# A helical minibinder for an Acetobacteroides helix-turn-helix protein

Burying a hydrophobic surface is harder when it is edged with charges, each of which needs a partner or access to water. That is the problem posed by this site on a Cro/C1-type helix-turn-helix DNA-binding protein from Acetobacteroides. All structures and binding effects here are predictions, and they may be mistaken.

Target: MLRYNIERMILMRGHTDPKSYLKRMGYTRYVISHLLAKPRHLDITYLERFCHELRCTPNELMEWIPSESEPIEDNHPLTKLRRNGLSTPVYSALLSVPAEKLDEAVAYLQQLGEKE

Starting binder, 65 residues: SKARRRRRIFLRALRVERMLTRKLDRAVKRGNEERADRVYSLLSIAAVLEERAWNYFMEAVKEES

Here is the predicted structure of the unmutated complex.
């Protein structure tokens, strides 16, 4: 499925508190909650404003989340919107580990993070 | 105990999240967008694992109380 991820771009532009950033843009508490919930609907005037303020394209505000109910080919153009961590088999496996394997998952995530 | 072991898992998850937050801030400040995107992806996973580790810990706390 496609969805908006405005929080990601806010962080990528160096704003460490997305709620505070959106508050400074003049949005109400209710609207901020919607904007940060990775919505599948976004008014085009909001989209345009975010592109201007965050100096990005609409593609950079969107992401494709693969699912078994909506499979696509590896060479499909939507794969360009698949973010690395969400589409990588290793990251998908980490998100779905059973509870008794959480220690191992956290340990492996730490190793991945330390390399960065 | 079960609760104590699970608490250590949660505390480790919290430390990993904090480490990734610092690395994200550094990558952004240095203008390394590719690394920042990779670190953000890891941080997104860390947030999920932290929440799951908290719930796993709280199960043991409720059972042992």
């Amino acid at each position: 499925m496609l969805r908006y991820n405005i929080e990601r771009m806010i962080l990528m532009r160096g704003h460490t508190d997305p709620k505070s950033y959106l508050k400074r843009m003049g949005y109400t508490r209710y609207v901020i909650s919607h904007l940060l919930a990775k919505p599948r609907h976004l008014d085009i005037t909001y989209l345009e404003r975010f592109c201007h303020e965050l100096r990005c394209t609409p593609n950079e505000l969107m992401e494709w989340i693969p699912s078994e109910s909506e499979p696509i080919e590896d060479n499909h153009p939507l794969t360009k919107l698949r973010r690395n961590g969400l589409s990588t088999p290793v990251y998908s496996a980490l998100l779905s580990v059973p509870a008794e394997k959480l220690d191992e998952a956290v340990a492996y995530l730490q190793q991945l993070g330390e390399k960065e | 105990s079960k609760a104590r072991r699970r608490r250590r898992i949660f505390l480790r998850a919290l430390r990993v999240e904090r480490m990734l937050t610092r690395k994200l801030d550094r990558a952004v400040k240095r203008g390394n967008e590719e690394r920042a995107d990779r670190v953000y992806s890891l941080l997104s996973i860390a947030a999920v694992l932290e929440e799951r580790a908290w719930n796993y810990f709280m199960e043991a706390v409720k059972e042992e109380s």

Two binder helices lie against a hydrophobic stretch of the target running from Y91 to L112, and also reach target L11 and M12. Target R8, D103 and E116 supply nearby charges. Each mutant is made from the incumbent, the best design so far, and compared with it.

## The C-terminal helix and the charged rim

V16A+M19I is predicted to leave binding about the same. Binder V16 rests on target L109 and Q110, which alanine only grazes. M19 reaches target Q110, G113 and E114, while isoleucine finds no steady partner. This packing seems dispensable, and the starting design remains the incumbent.

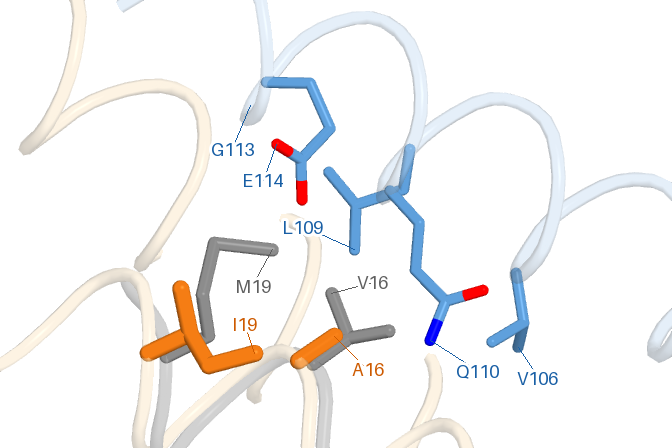
V16A+M19I near target L109, Q110, G113 and E114, with old side chains gray, new ones orange and target residues blue. The close-ups each come from a single predicted structure, whose polar contacts are dashed; a bond that most other predictions lack is treated as absent in the text.

R38M+L49V also makes little difference to predicted binding. Methionine gives up the salt bridge to target E116 but still touches it, along with G85. The shorter valine trades target A105 and V106 for L109. Neither is kept.

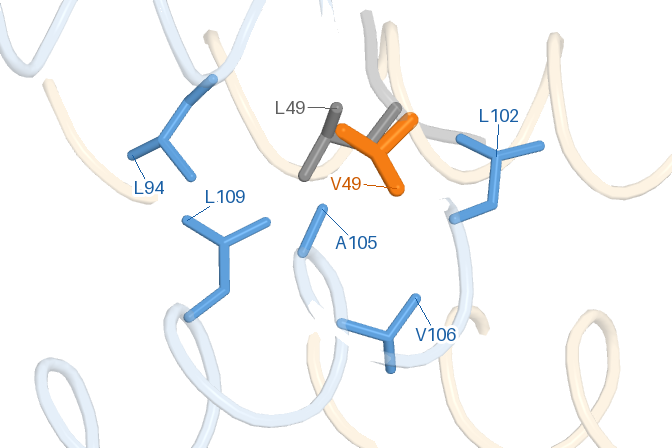
L49V among target L94, L102, A105, V106 and L109.

I9M+R35E is predicted to impair binding severely. Binder I9 had packed against target L102 and D103, and R35 had paired with target E116, but the mutant cannot be placed reliably. Repulsion between the glutamates is plausible, though the methionine may contribute.

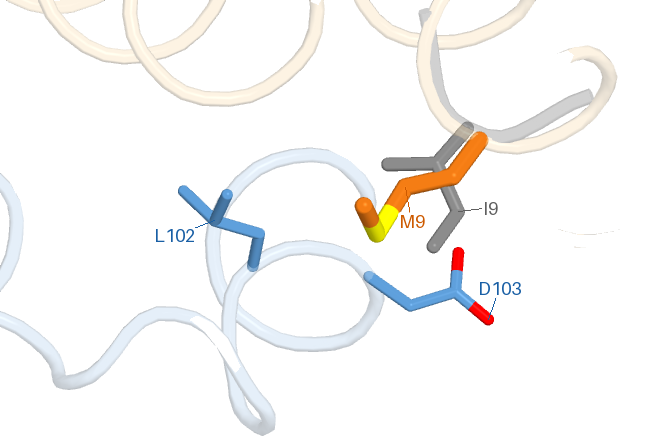
I9M beside target L102 and D103, with the mutant overlaid on the earlier pose.

For E33Q+A53D, the prediction is again a large loss of binding, with no trustworthy complex. Glutamine removes the charge that paired with target R13, and aspartate puts a carboxylate where alanine just brushed the hydrophobic target L102. Either could be costly.

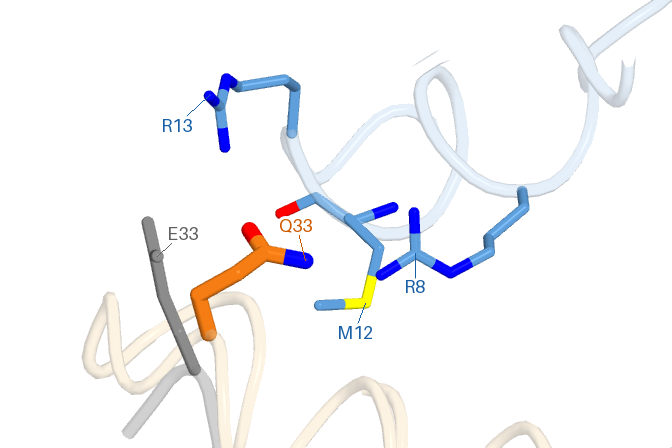
E33Q near target R8, M12 and R13, with the mutant overlaid on the earlier pose.

R12L+R35Y leaves predicted binding essentially unchanged. Binder R12 forms a salt bridge with target D103, hydrogen-bonds to Q110 and lies on V106 and A107; leucine retains only V106. Tyrosine replaces the salt bridge to target E116 with packing and a hydrogen bond to its backbone. Neither ion pair appears essential, and the incumbent stays.

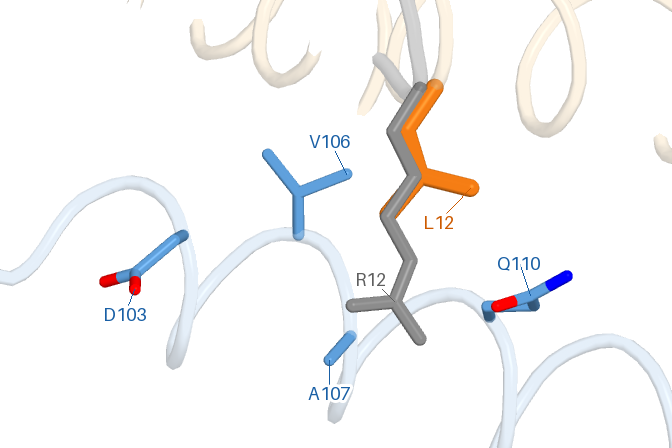
R12L beside target D103, V106, A107 and Q110.

## The N-terminal patch and the L86 loop

D25M+S41G is predicted to improve binding and becomes the incumbent. Binder D25 hardly reaches target T16, whereas methionine lies across L11, G14 and T16. Position 41 makes only glancing contact as serine or glycine, but binder I45 now meets target L86. The added nonpolar packing is a likely explanation, although the two substitutions cannot be separated.

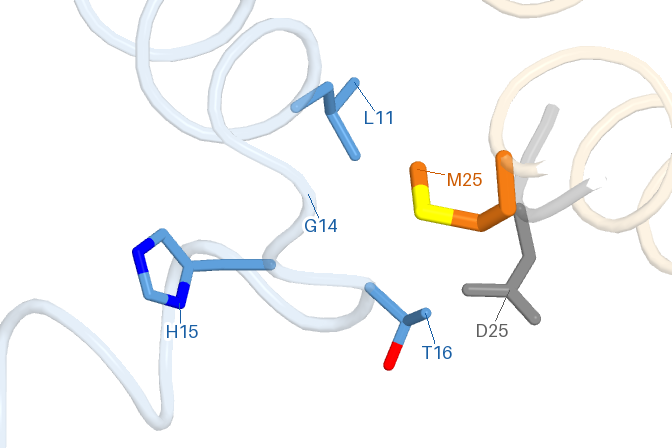
D25M against target L11, G14, H15 and T16.

With S44M+E50K, binding is predicted to improve, and both substitutions are carried forward. Binder S44 had no steady partner; methionine takes over target L86 from binder I45. Position 50 has no lasting contact with either charge. Elsewhere, binder L20 gains target L109 and binder L24 gains target M12, so the benefit may come from how the whole binder settles.

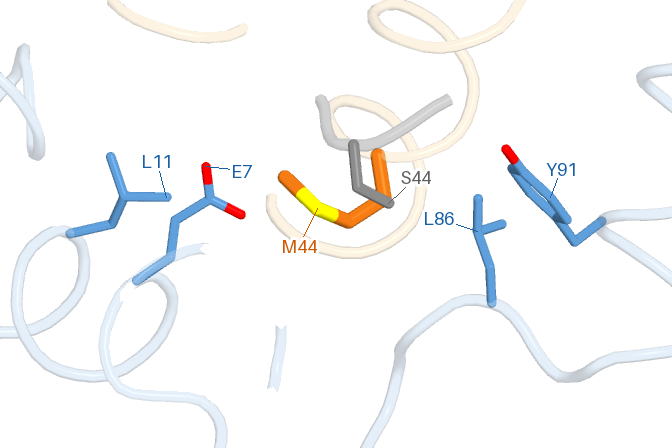
S44M near target E7, L11, L86 and Y91.

## The two ends of the interface

A53H is predicted to impair binding sharply. Where alanine skimmed target L102, histidine presses on L102 and V106 and hydrogen-bonds to the L102 backbone. Yet binder I9 loses L102, and the distant binder L24 loses target M12. The ring probably pushes the binder out of its seat.

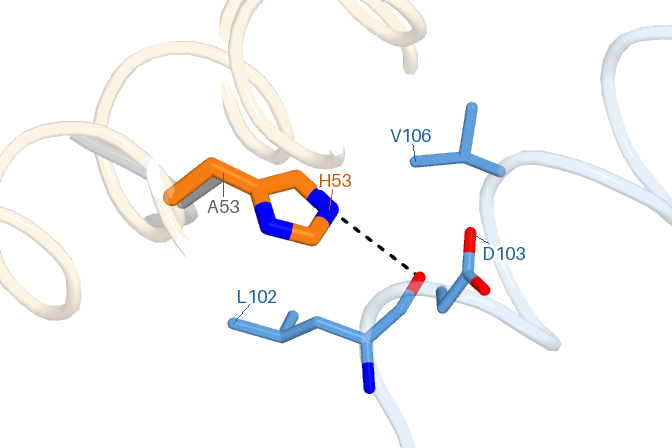
A53H beside target L102, D103 and V106.

I9V+L24E brings a steep drop in predicted binding. Valine keeps isoleucine's contacts with target L102 and D103. Glutamate, however, abandons target L11 and M12 for a salt bridge with R8, and binder M25 slips off target G14 and H15. I suspect the charge disrupts this hydrophobic patch, though the valine is not ruled out.

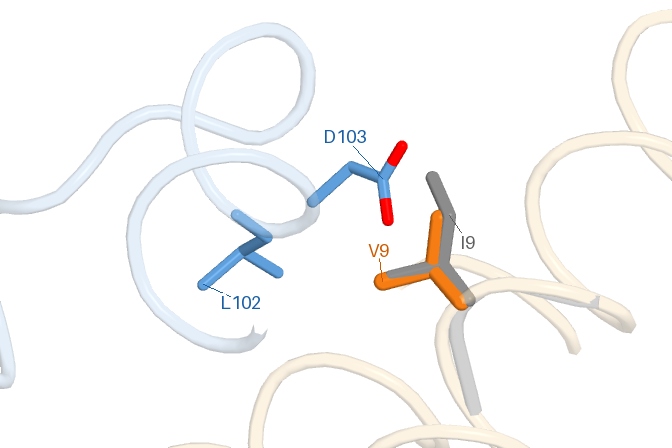
I9V beside target L102 and D103, with the old binder overlaid on the new pose.

## The N-terminal helix and the central contacts

V28H+L43Y is predicted to bind about as well as the incumbent, which stays. Histidine keeps valine's contact with target M12 and adds a hydrogen bond to R13. Tyrosine packs on target E7 and L11, where leucine only grazed L11. Binder M25 loses that same L11, so gains and losses may cancel.

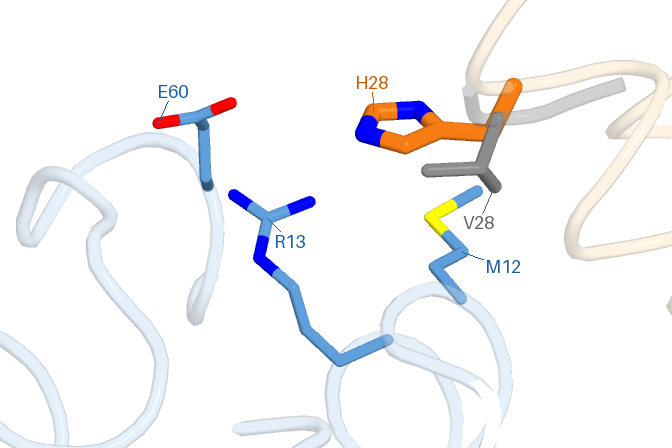
V28H near target M12, R13 and E60, with the old binder overlaid on the new pose.

R35L+D37S has no appreciable effect on predicted binding and is not adopted. Leucine touches target E116 without arginine's salt bridge, again suggesting that this pairing is optional. Serine preserves the backbone hydrogen bond to target N84 and adds another bond to that residue.

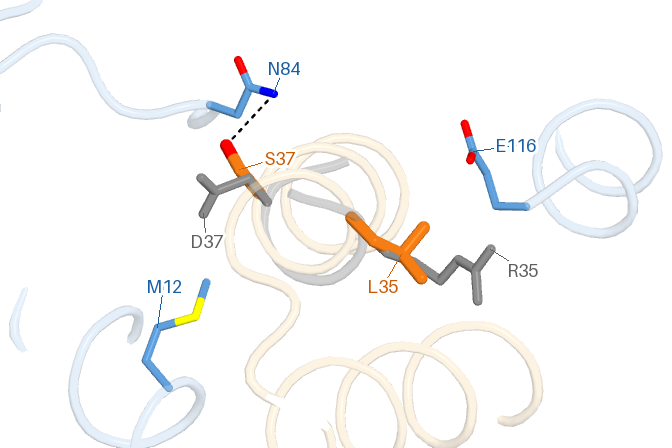
R35L+D37S with target M12, N84 and E116.

L20Y+Y40H is predicted to impair binding greatly. Tyrosine at 20 keeps leucine's contact with target L109, extends to G113 and hydrogen-bonds to both backbones. Histidine at 40 scarcely reaches target N84, whereas Y40 hydrogen-bonded to N5 and packed against R8, L11, M12 and N84. Losing that broad contact is the likelier cause, but extra bulk at 20 could also shift the binder.

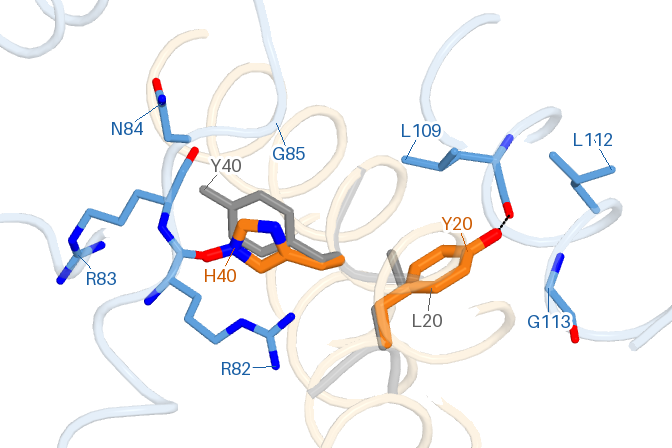
L20Y+Y40H near target N84, L109 and G113, with the old binder overlaid on the new pose.

## Along the binder's second helix

M44Y+Y56V weakens predicted binding. Tyrosine at 44 leaves target L86 for K38 and Y91, while valine at 56 keeps target A99 and L102 but no longer reaches P98. Either loss could matter, and both substitutions are dropped.

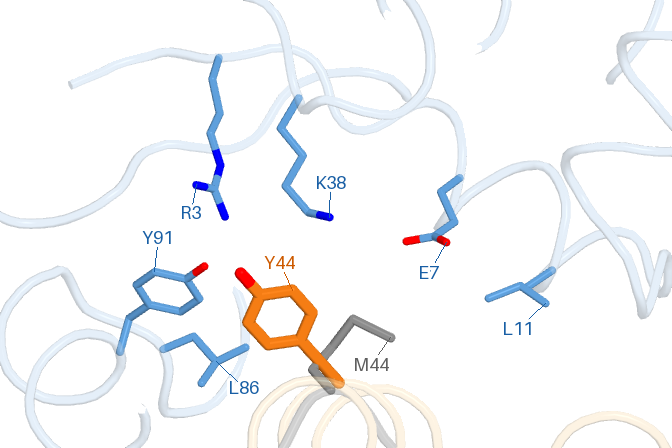
M44Y among target K38, L86 and Y91.

A53T is predicted to impair binding, though less drastically than histidine. Threonine makes fuller contact with target L102 than alanine does, and once more binder I9 loses that leucine. Even a modestly larger polar side chain appears to fit poorly here.

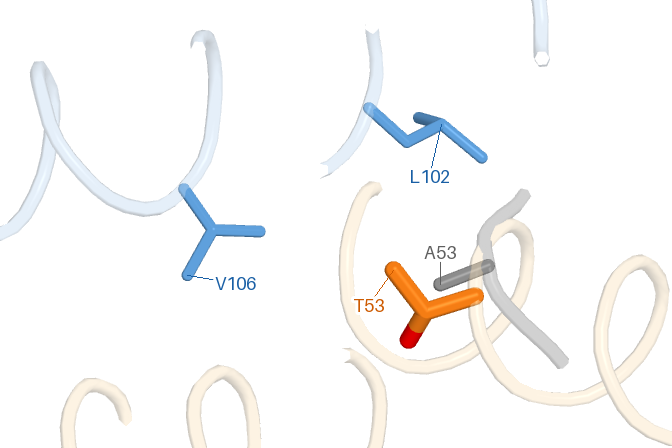
A53T beside target L102 and V106.

A47K is predicted to improve binding and becomes the incumbent. Alanine had no steady contact, and lysine only brushes target E7, while binder A36 regains target M12. Attraction to the glutamate may help, but no salt bridge forms and the contacts do not fully explain the gain.

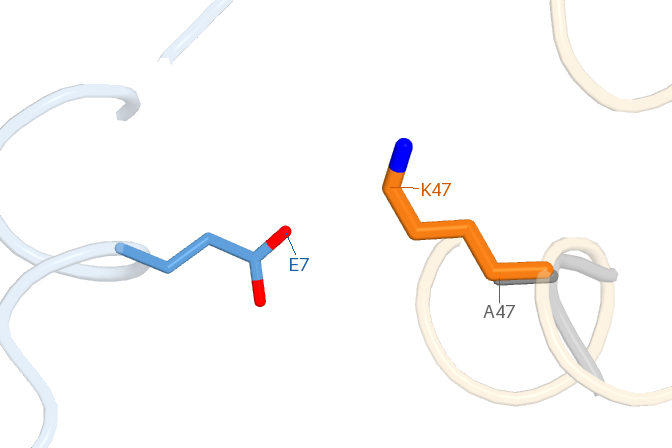
A47K near target E7.

## Beside target L102 and L11

For I9W, predicted binding is roughly unchanged, so isoleucine stays. Tryptophan leaves target L102, keeps D103 and spreads onto A99 and E100. Evidently a large ring can fit here, and losing the L102 contact is unlikely by itself to explain the results at binder position 53.

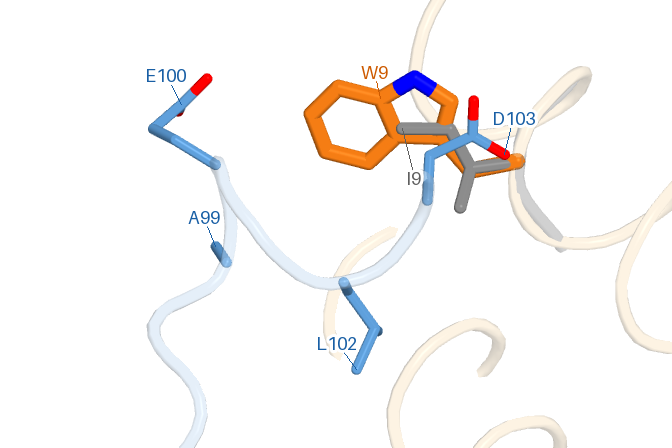
I9W against target A99, E100, L102 and D103.

L43I is predicted to impair binding and is discarded. Leucine's faint contact with target L11 disappears, which seems too little to account for the result. Branching close to the backbone, absent in both leucine and the tolerated tyrosine, may suit this helical position poorly.

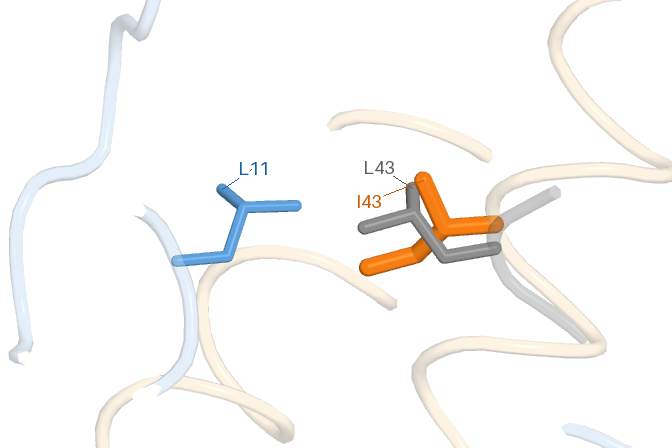
L43I beside target L11.

## The assembled interface

The best design carries D25M+S41G+S44M+A47K+E50K. It is predicted to bind far better than the starting design, and its interface is modelled with confidence.

Final binder: SKARRRRRIFLRALRVERMLTRKLMRAVKRGNEERADRVYGLLMIAKVLKERAWNYFMEAVKEES

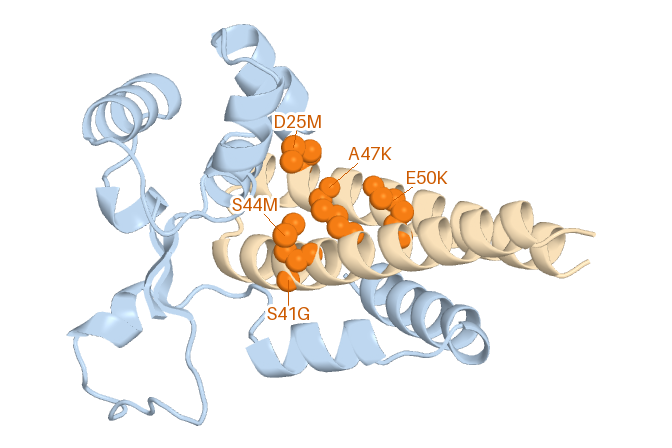
The final complex, with the target pale blue, the binder pale orange and the substituted side chains as orange spheres.

The predictions favor hydrophobic coverage of two target regions. Along the C-terminal stretch, binder L42, I45, V48 and L49 cover target Y91, L94, V106 and L109, with binder I9 and Y56 on target L102 and binder R52 bonding to the backbone nearby. Several of these positions were never varied, so their roles rest on the model alone. On the N-terminal patch, binder L24, M25 and the large aromatic Y40 cover target L11 and M12. Between the regions, binder M44 meets target L86.

Elsewhere on the binder, the predictions favor alanine at 53, lysine at 47 and leucine over isoleucine at 43; G41 and K50 have support only as members of pairs. The salt bridges from binder positions 12, 35 and 38 look replaceable. Larger polar side chains at 53 are best avoided, as, on the weaker evidence of double mutants, are acids at 24 or 35 and histidine at 40.